Designing a nanobody against ribosomal RNA large subunit methyltransferase H

The target, methyltransferase H from Eubacteriales: MYKIRLICVGKLRERWLQEGVKEYDKRLSRFTKLNLIEVAESPDLLPTARLLSEEGQRLTAPLRPGDYTIALDLHGQLPPDSEAFAKQLEQALDRSGGQLSFLIAGSNGYAPEILAKVNERWALSPLTLPHLLTRLVFLEQLYRAFKILSGETYHK

The starting nanobody: EVQLVESGGGLVQPGGSLRLSCAASDYLSNFGIVGWYRQAPGKGREFVAAILSKGLTNYADSVKGRFTISRDNSKNTVYLQMNSLRAEDTAVYYCAADRIGSDEYDYWGQGTQVTVSS

A model of the two together, with the target as the first chain:
Amino acid sequence: MYKIRLICVGKLRERWLQEGVKEYDKRLSRFTKLNLIEVAESPDLLPTARLLSEEGQRLTAPLRPGDYTIALDLHGQLPPDSEAFAKQLEQALDRSGGQLSFLIAGSNGYAPEILAKVNERWALSPLTLPHLLTRLVFLEQLYRAFKILSGETYHK
Amino acid sequence: EVQLVESGGGLVQPGGSLRLSCAASDYLSNFGIVGWYRQAPGKGREFVAAILSKGLTNYADSVKGRFTISRDNSKNTVYLQMNSLRAEDTAVYYCAADRIGSDEYDYWGQGTQVTVSS
Repeated sequence: MYKIRLICVGKLRERWLQEGVKEYDKRLSRFTKLNLIEVAESPDLLPTARLLSEEGQRLTAPLRPGDYTIALDLHGQLPPDSEAFAKQLEQALDRSGGQLSFLIAGSNGYAPEILAKVNERWALSPLTLPHLLTRLVFLEQLYRAFKILSGETYHK
Repeated sequence: EVQLVESGGGLVQPGGSLRLSCAASDYLSNFGIVGWYRQAPGKGREFVAAILSKGLTNYADSVKGRFTISRDNSKNTVYLQMNSLRAEDTAVYYCAADRIGSDEYDYWGQGTQVTVSS
């Protein structure tokens, strides 16, 4: 089965977010084995460079050599619609041999060395989203992409 | 009502091959996913392989590289080519399909027995 790992900075504390993530994990189960990994945030009082370095180390710690990694990043590749996103996902699954690792940074973004090392950078929106909400939005978009690949049509 | 009919099961020696067929009573283009599941005696039903309507394929780790799912839209049939069969592949194999837009398999076949034995 396709294996998708999502490595995220921050713990979901709000019940509605936890329930939303659980619901989309369930909906995705026929398409992929989803593994959600939460890593700790650094305190906001740290100097930004140190905060990013520590969060970056935690984001990459679960990765294995040769993992295909995609950072969710505002300046990444932004698909023009859901059908284009589904094609983008299909191509990434092909390039990775069916195993993808997505990264979601904390509120302060990524250390530059993390962005330099990932295989791809993807954007979900030109708008900034809170990093915990980005997690839920990404899972919804991933589900929609698989539904499009299953023949569901989206017209706007 | 849509019907799914499996065929091609049987007795085979270890290392042998079988091809299962799942014939649908409706056009394959009306399904989002067609998949194969199997159930060994005393065990739960487990995923084997699936093909999405746009052609994407997915396999259980235990069968990847040995089994190939494919389809022929002109015959409304999905195939499971099973190579390098092992004793642990012994099970009843079920075809399943959903309607486009569904989140569940709406249709199941009655199953075909595959037995791998010396």

In the starting model, the nanobody's CDR2 loop lies against target Met1, Tyr2, Phe31 and Leu149 to Gly151, while CDR3 meets target Arg30, Tyr143, Lys147, Gly151 and Glu152. Every structure here is predicted, and every verdict on binding is computed from those structures, not measured. Numbering is sequential along each chain and follows no antibody scheme. Residues belong to the nanobody unless marked as the target's.

1. What does Asp98Thr/Asp103Tyr in CDR3 do to the starting design? Result: It is predicted to bind far worse. The aspartates originally form salt bridges with target Arg30 and Lys147, respectively, and the variant has no reliable pose. Removing two acids from this basic patch may be the cause, though neither substitution is tested alone.

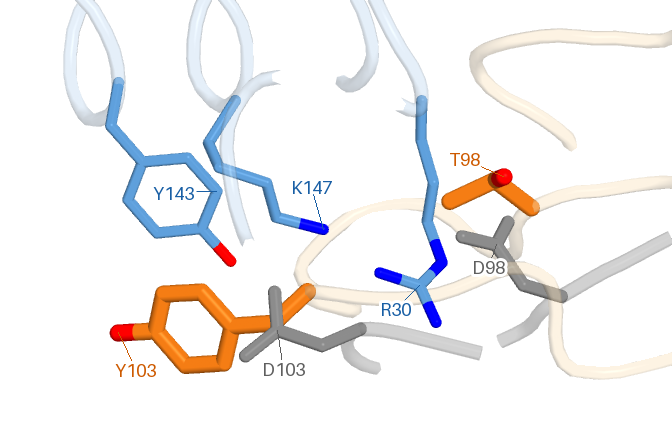
Asp98Thr/Asp103Tyr, with old side chains in gray, new ones in orange and target Arg30, Tyr143 and Lys147 in blue. Dashes in these pictures mark polar contacts in a single prediction; the text goes by what most predictions agree on, which may be fewer bonds.

2. How does Gly32Gln/Leu56Met, spanning CDR1 and CDR2, fare? Result: It ranks far worse than the start. Gly32 only grazes target Ser150, and Leu56 rests against target Tyr2. Once both change, the nanobody's placement is uncertain, and either substitution could be responsible.

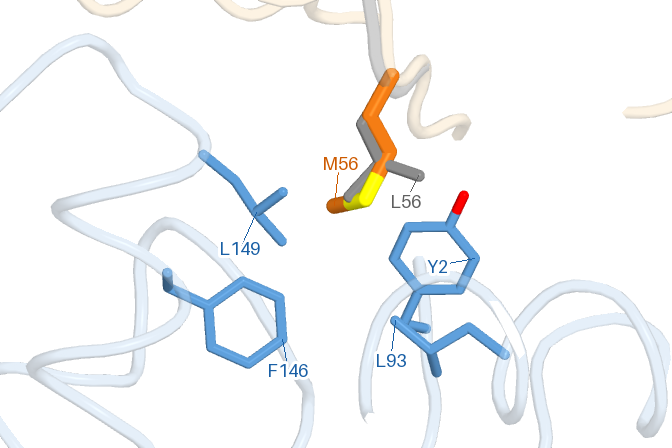
Leu56Met overlaid on the earlier pose, near target Tyr2, Leu93, Phe146 and Leu149.

3. What happens with Ile100Lys in CDR3? Result: Predicted binding is far weaker than at the start. Ile100 lies against target Gly151 and Glu152. The lysine variant yields no dependable complex, so its contacts cannot explain the drop.

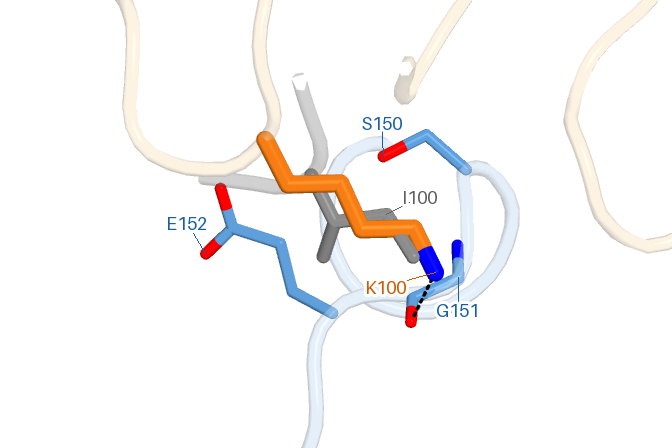
Ile100Lys beside target Ser150, Gly151 and Glu152.

4. What comes of Leu52Gln/Asp103Trp, in CDR2 and CDR3? Result: The pair is predicted to diminish binding sharply. In the starting design, Leu52 nestles against target Phe31, Leu149 and Ser150, while Asp103 bonds with target Arg30, Tyr143 and Lys147. The new pose is uncertain, but a polar amide may suit the first site poorly, and a bulky ring the second.

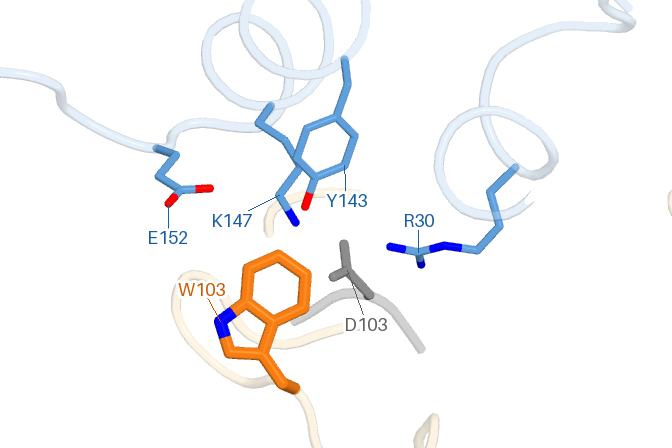
Asp103Trp overlaid on the earlier pose, among target Arg30, Tyr143, Lys147 and Glu152.

5. How does Leu52Met/Ser53Gln in CDR2 compare with the start? Result: It ranks far worse. The substitutions replace the leucine touching target Phe31 and a serine that hydrogen-bonds to the backbone of target Ser150 and Gly151. Longer side chains may crowd this spot, although no trustworthy pose confirms it.

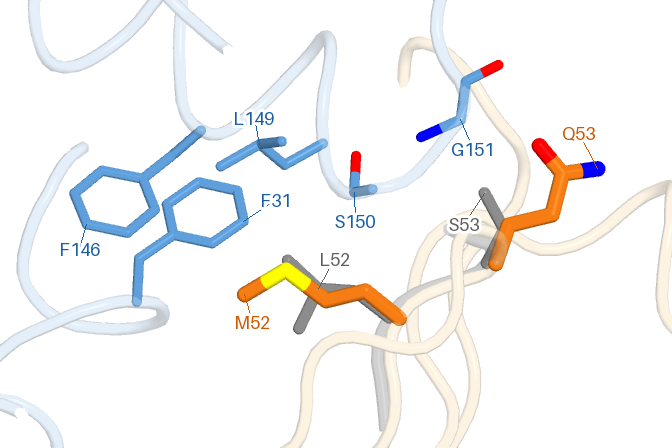
Leu52Met/Ser53Gln with target Phe31, Leu149, Ser150 and Gly151.

6. What is the effect of Leu56Ile in CDR2? Result: It is predicted to be strongly deleterious. Leu56 contacts target Tyr2, whereas the isoleucine variant cannot be placed with confidence. The two side chains share size and hydrophobic character, which suggests that shape matters here.

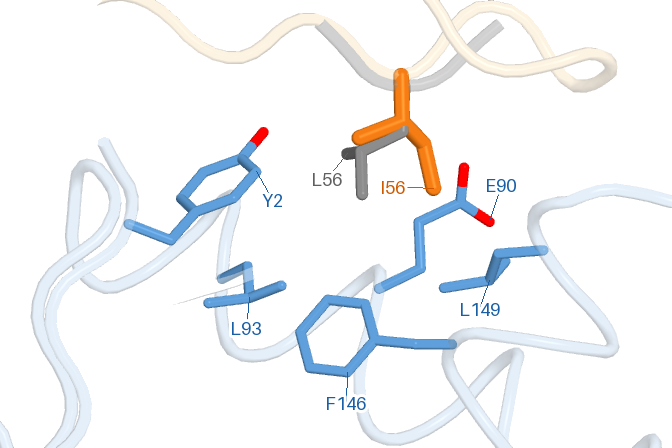
Leu56Ile overlaid on the earlier pose, near target Tyr2, Phe146 and Leu149.

7. Where does Gly101Arg in CDR3 rank? Result: It ranks worse, so the start remains the best design so far. The glycine's backbone hydrogen bond to target Lys147 gives way to arginine packing against target Glu152, and Asp103 loses its backbone bond to target Arg30. The new contact apparently does not repay those losses.

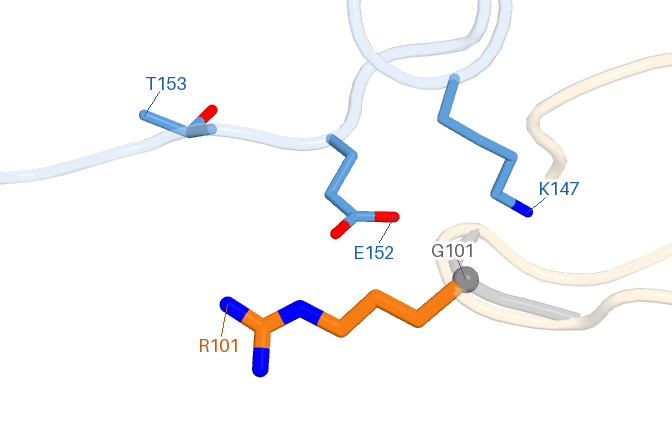
Gly101Arg beside target Lys147, Glu152 and Thr153.

8. What follows from Ser53Gly in CDR2? Result: The design is predicted to bind better and becomes the best so far. Serine's hydrogen bonds to the backbone of target Ser150 and Gly151 are replaced by a backbone-to-backbone bond with that Ser150. Lys54 now touches target Gly151, and the Gly101 backbone bonds to target Glu152, though Asp103 loses its backbone bond to target Arg30. Removing the side chain may let the loops settle closer.

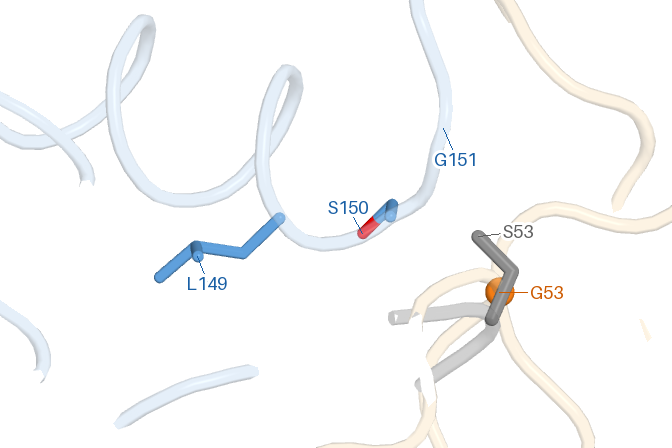
Ser53Gly beside target Leu149, Ser150 and Gly151.

9. With Gly53 in place, what does Ile100Lys in CDR3 do? Result: It is predicted to boost binding and is carried forward. Lysine keeps isoleucine's contacts with target Gly151 and Glu152. The salt bridge to target Lys147 passes from Asp103 to Asp98, Asp103 meets target Arg27, and the Gly32 backbone bonds to target Ser150. A positive charge may suit the nearby target Glu152, but the contrast with design 3 shows that the predicted benefit depends on position 53.

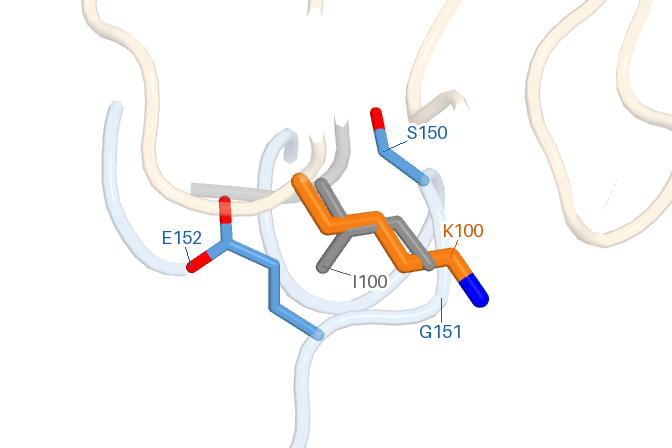
Ile100Lys with target Ser150, Gly151 and Glu152.

10. How does Lys100Phe fare at the same position? Result: Predicted binding is weaker, and lysine stays. The ring also lies against target Gly151 and Glu152, and Gly53 gains a backbone bond to target Ser150, but Asp98 loses its salt bridge to target Lys147. Packing alone seems not to account for lysine's advantage.

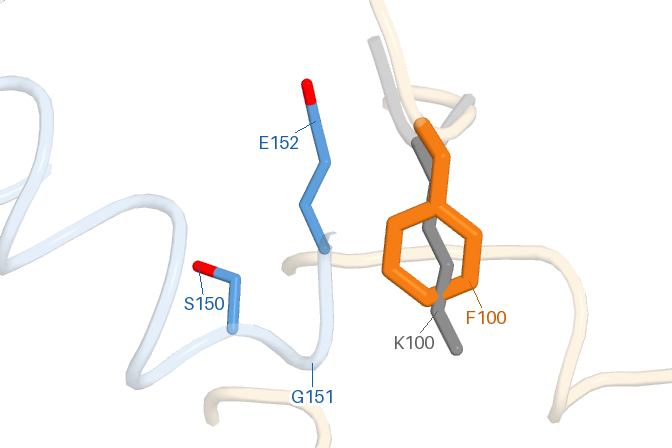
Lys100Phe beside target Ser150, Gly151 and Glu152.

11. What about Gly32Ser/Tyr59Ser, in CDR1 and CDR2? Result: It ranks far worse than the best design so far. Both original residues hydrogen-bond through their backbones, Gly32 to target Ser150 and Tyr59 to target Met1. The substitutions might disturb local conformation, but without a reliable pose the cause stays open.

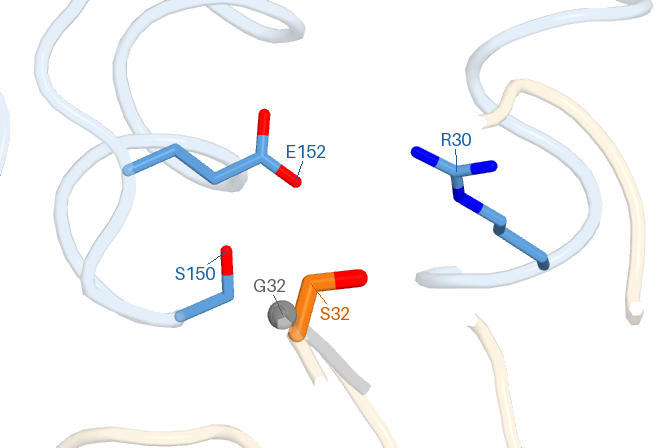
Gly32Ser near target Arg30, Ser150 and Glu152.

12. How does Gly32Tyr/Ser102Thr, in CDR1 and CDR3, turn out? Result: It is predicted to bind far worse. Beforehand, the backbones of Gly32 and Ser102 bond to target Ser150 and Lys147, respectively; afterward, no convincing complex emerges. Position 32 may have little room for a side chain, although it is never changed alone.

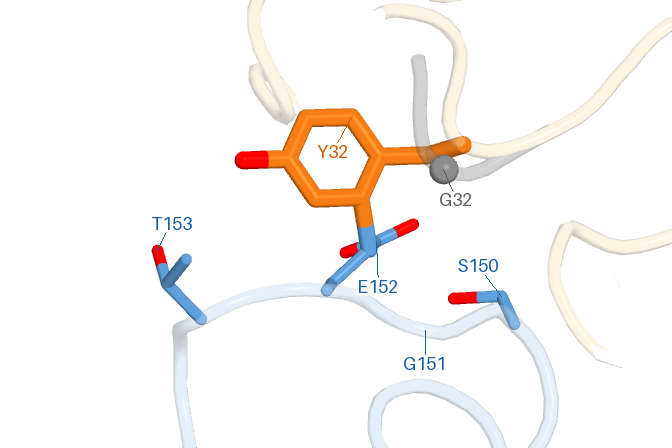
Gly32Tyr near target Ser150, Gly151, Glu152 and Thr153.

13. What does Thr57Phe in CDR2 bring? Result: A large loss of binding is predicted. Thr57 hydrogen-bonds to target Tyr2 through its backbone, and the variant's placement is uncertain. Phenylalanine could in principle make the same bond, so the contacts leave this loss unexplained.

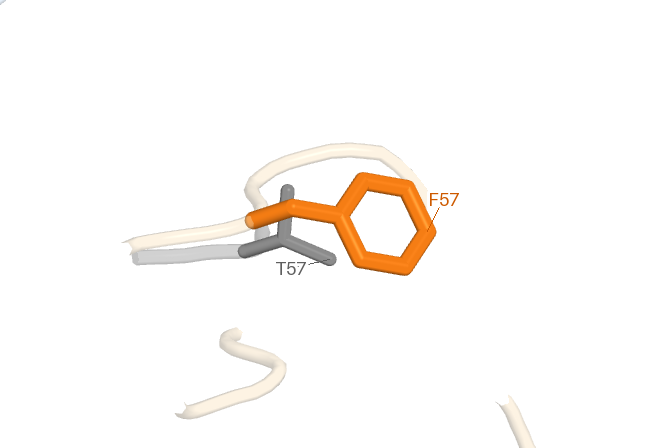
Thr57Phe, with no target residue close enough to be drawn.

14. How does Asp98Pro in CDR3 compare with the best design so far? Result: It is predicted to be deleterious. Salt bridges to target Arg30 and Lys147 are reduced to packing against the arginine. Lys100 also leaves target Gly151 and Glu152, and Gly32 loses its bond to target Ser150. Gains elsewhere, including an Asp103 salt bridge to target Arg30, seem too little to compensate.

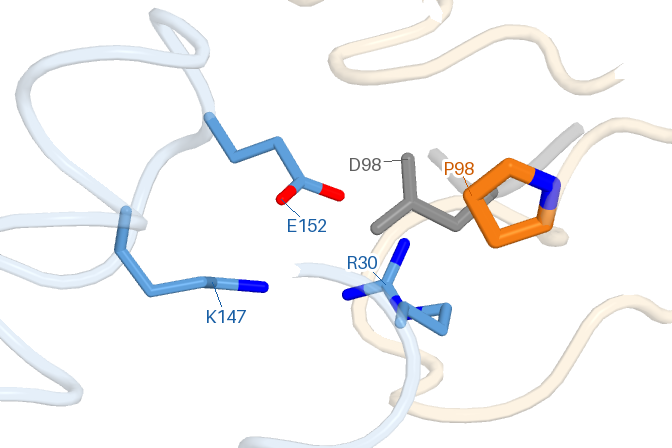
Asp98Pro with target Arg30, Lys147 and Glu152.

15. What happens with Asp103Asn/Glu104Tyr in CDR3? Result: Predicted binding is stronger, and both substitutions are kept. Asn103 gives up the aspartate's salt bridge to target Arg27 but still rests against it, and retains hydrogen bonds to target Arg30 and Tyr143. Glu104 hardly reaches target Arg30, whereas Tyr104 hydrogen-bonds to target Glu23 and lies against target Lys26 and Arg27. The wider footprint may explain the gain, though neither substitution is isolated.

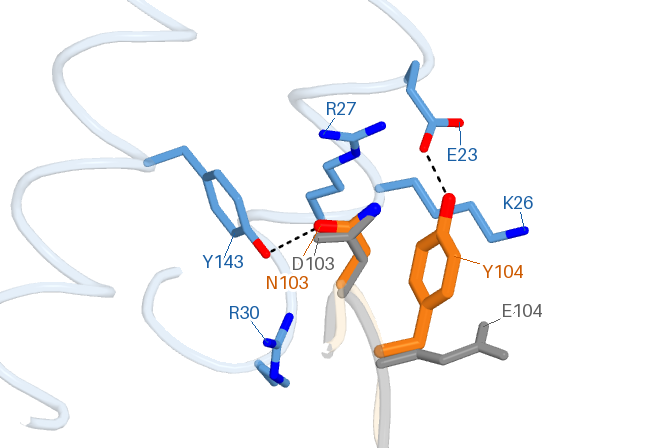
Asp103Asn/Glu104Tyr with target Glu23, Lys26, Arg27, Arg30 and Tyr143.

The best design overall carries Ser53Gly/Ile100Lys/Asp103Asn/Glu104Tyr. It ranks far better than the start, and its interface is predicted with confidence.

Its sequence: EVQLVESGGGLVQPGGSLRLSCAASDYLSNFGIVGWYRQAPGKGREFVAAILGKGLTNYADSVKGRFTISRDNSKNTVYLQMNSLRAEDTAVYYCAADRKGSNYYDYWGQGTQVTVSS

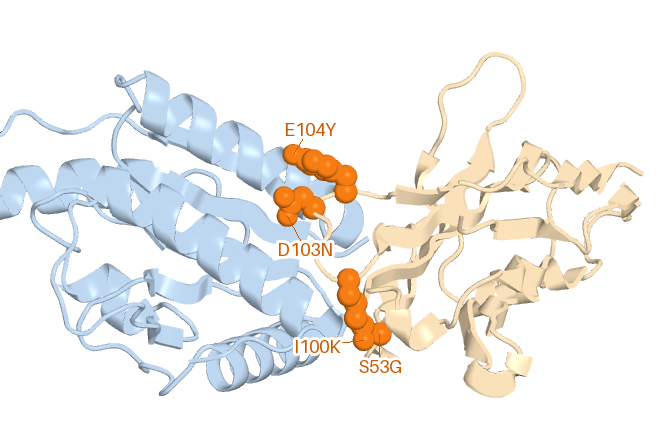
The whole final complex, with the target in pale blue, the nanobody in pale orange and side chains that differ from the start as orange spheres.

The predictions favor a binder that pairs hydrophobic packing in CDR2 with polar contacts in CDR3. Leu52, helped by Ile33 of CDR1, covers target Phe31, Leu56 meets target Tyr2, and residues 57 to 59 hydrogen-bond along the target's first residues. Near target Ser150 to Glu152, glycine is preferred at 53 and, with that glycine present, lysine at 100. Along the target's basic helical surface, the models favor an acid at 98 for target Arg30 and Lys147, glycine at 101, and a compact, polar Asn103 together with an aromatic Tyr104.

The predictions argue against isoleucine at 56, phenylalanine at 57 or 100, proline at 98 and arginine at 101. Side chains at 32, replacements for Leu52 and large rings at 103 also look unfavorable, though that evidence comes only from paired substitutions.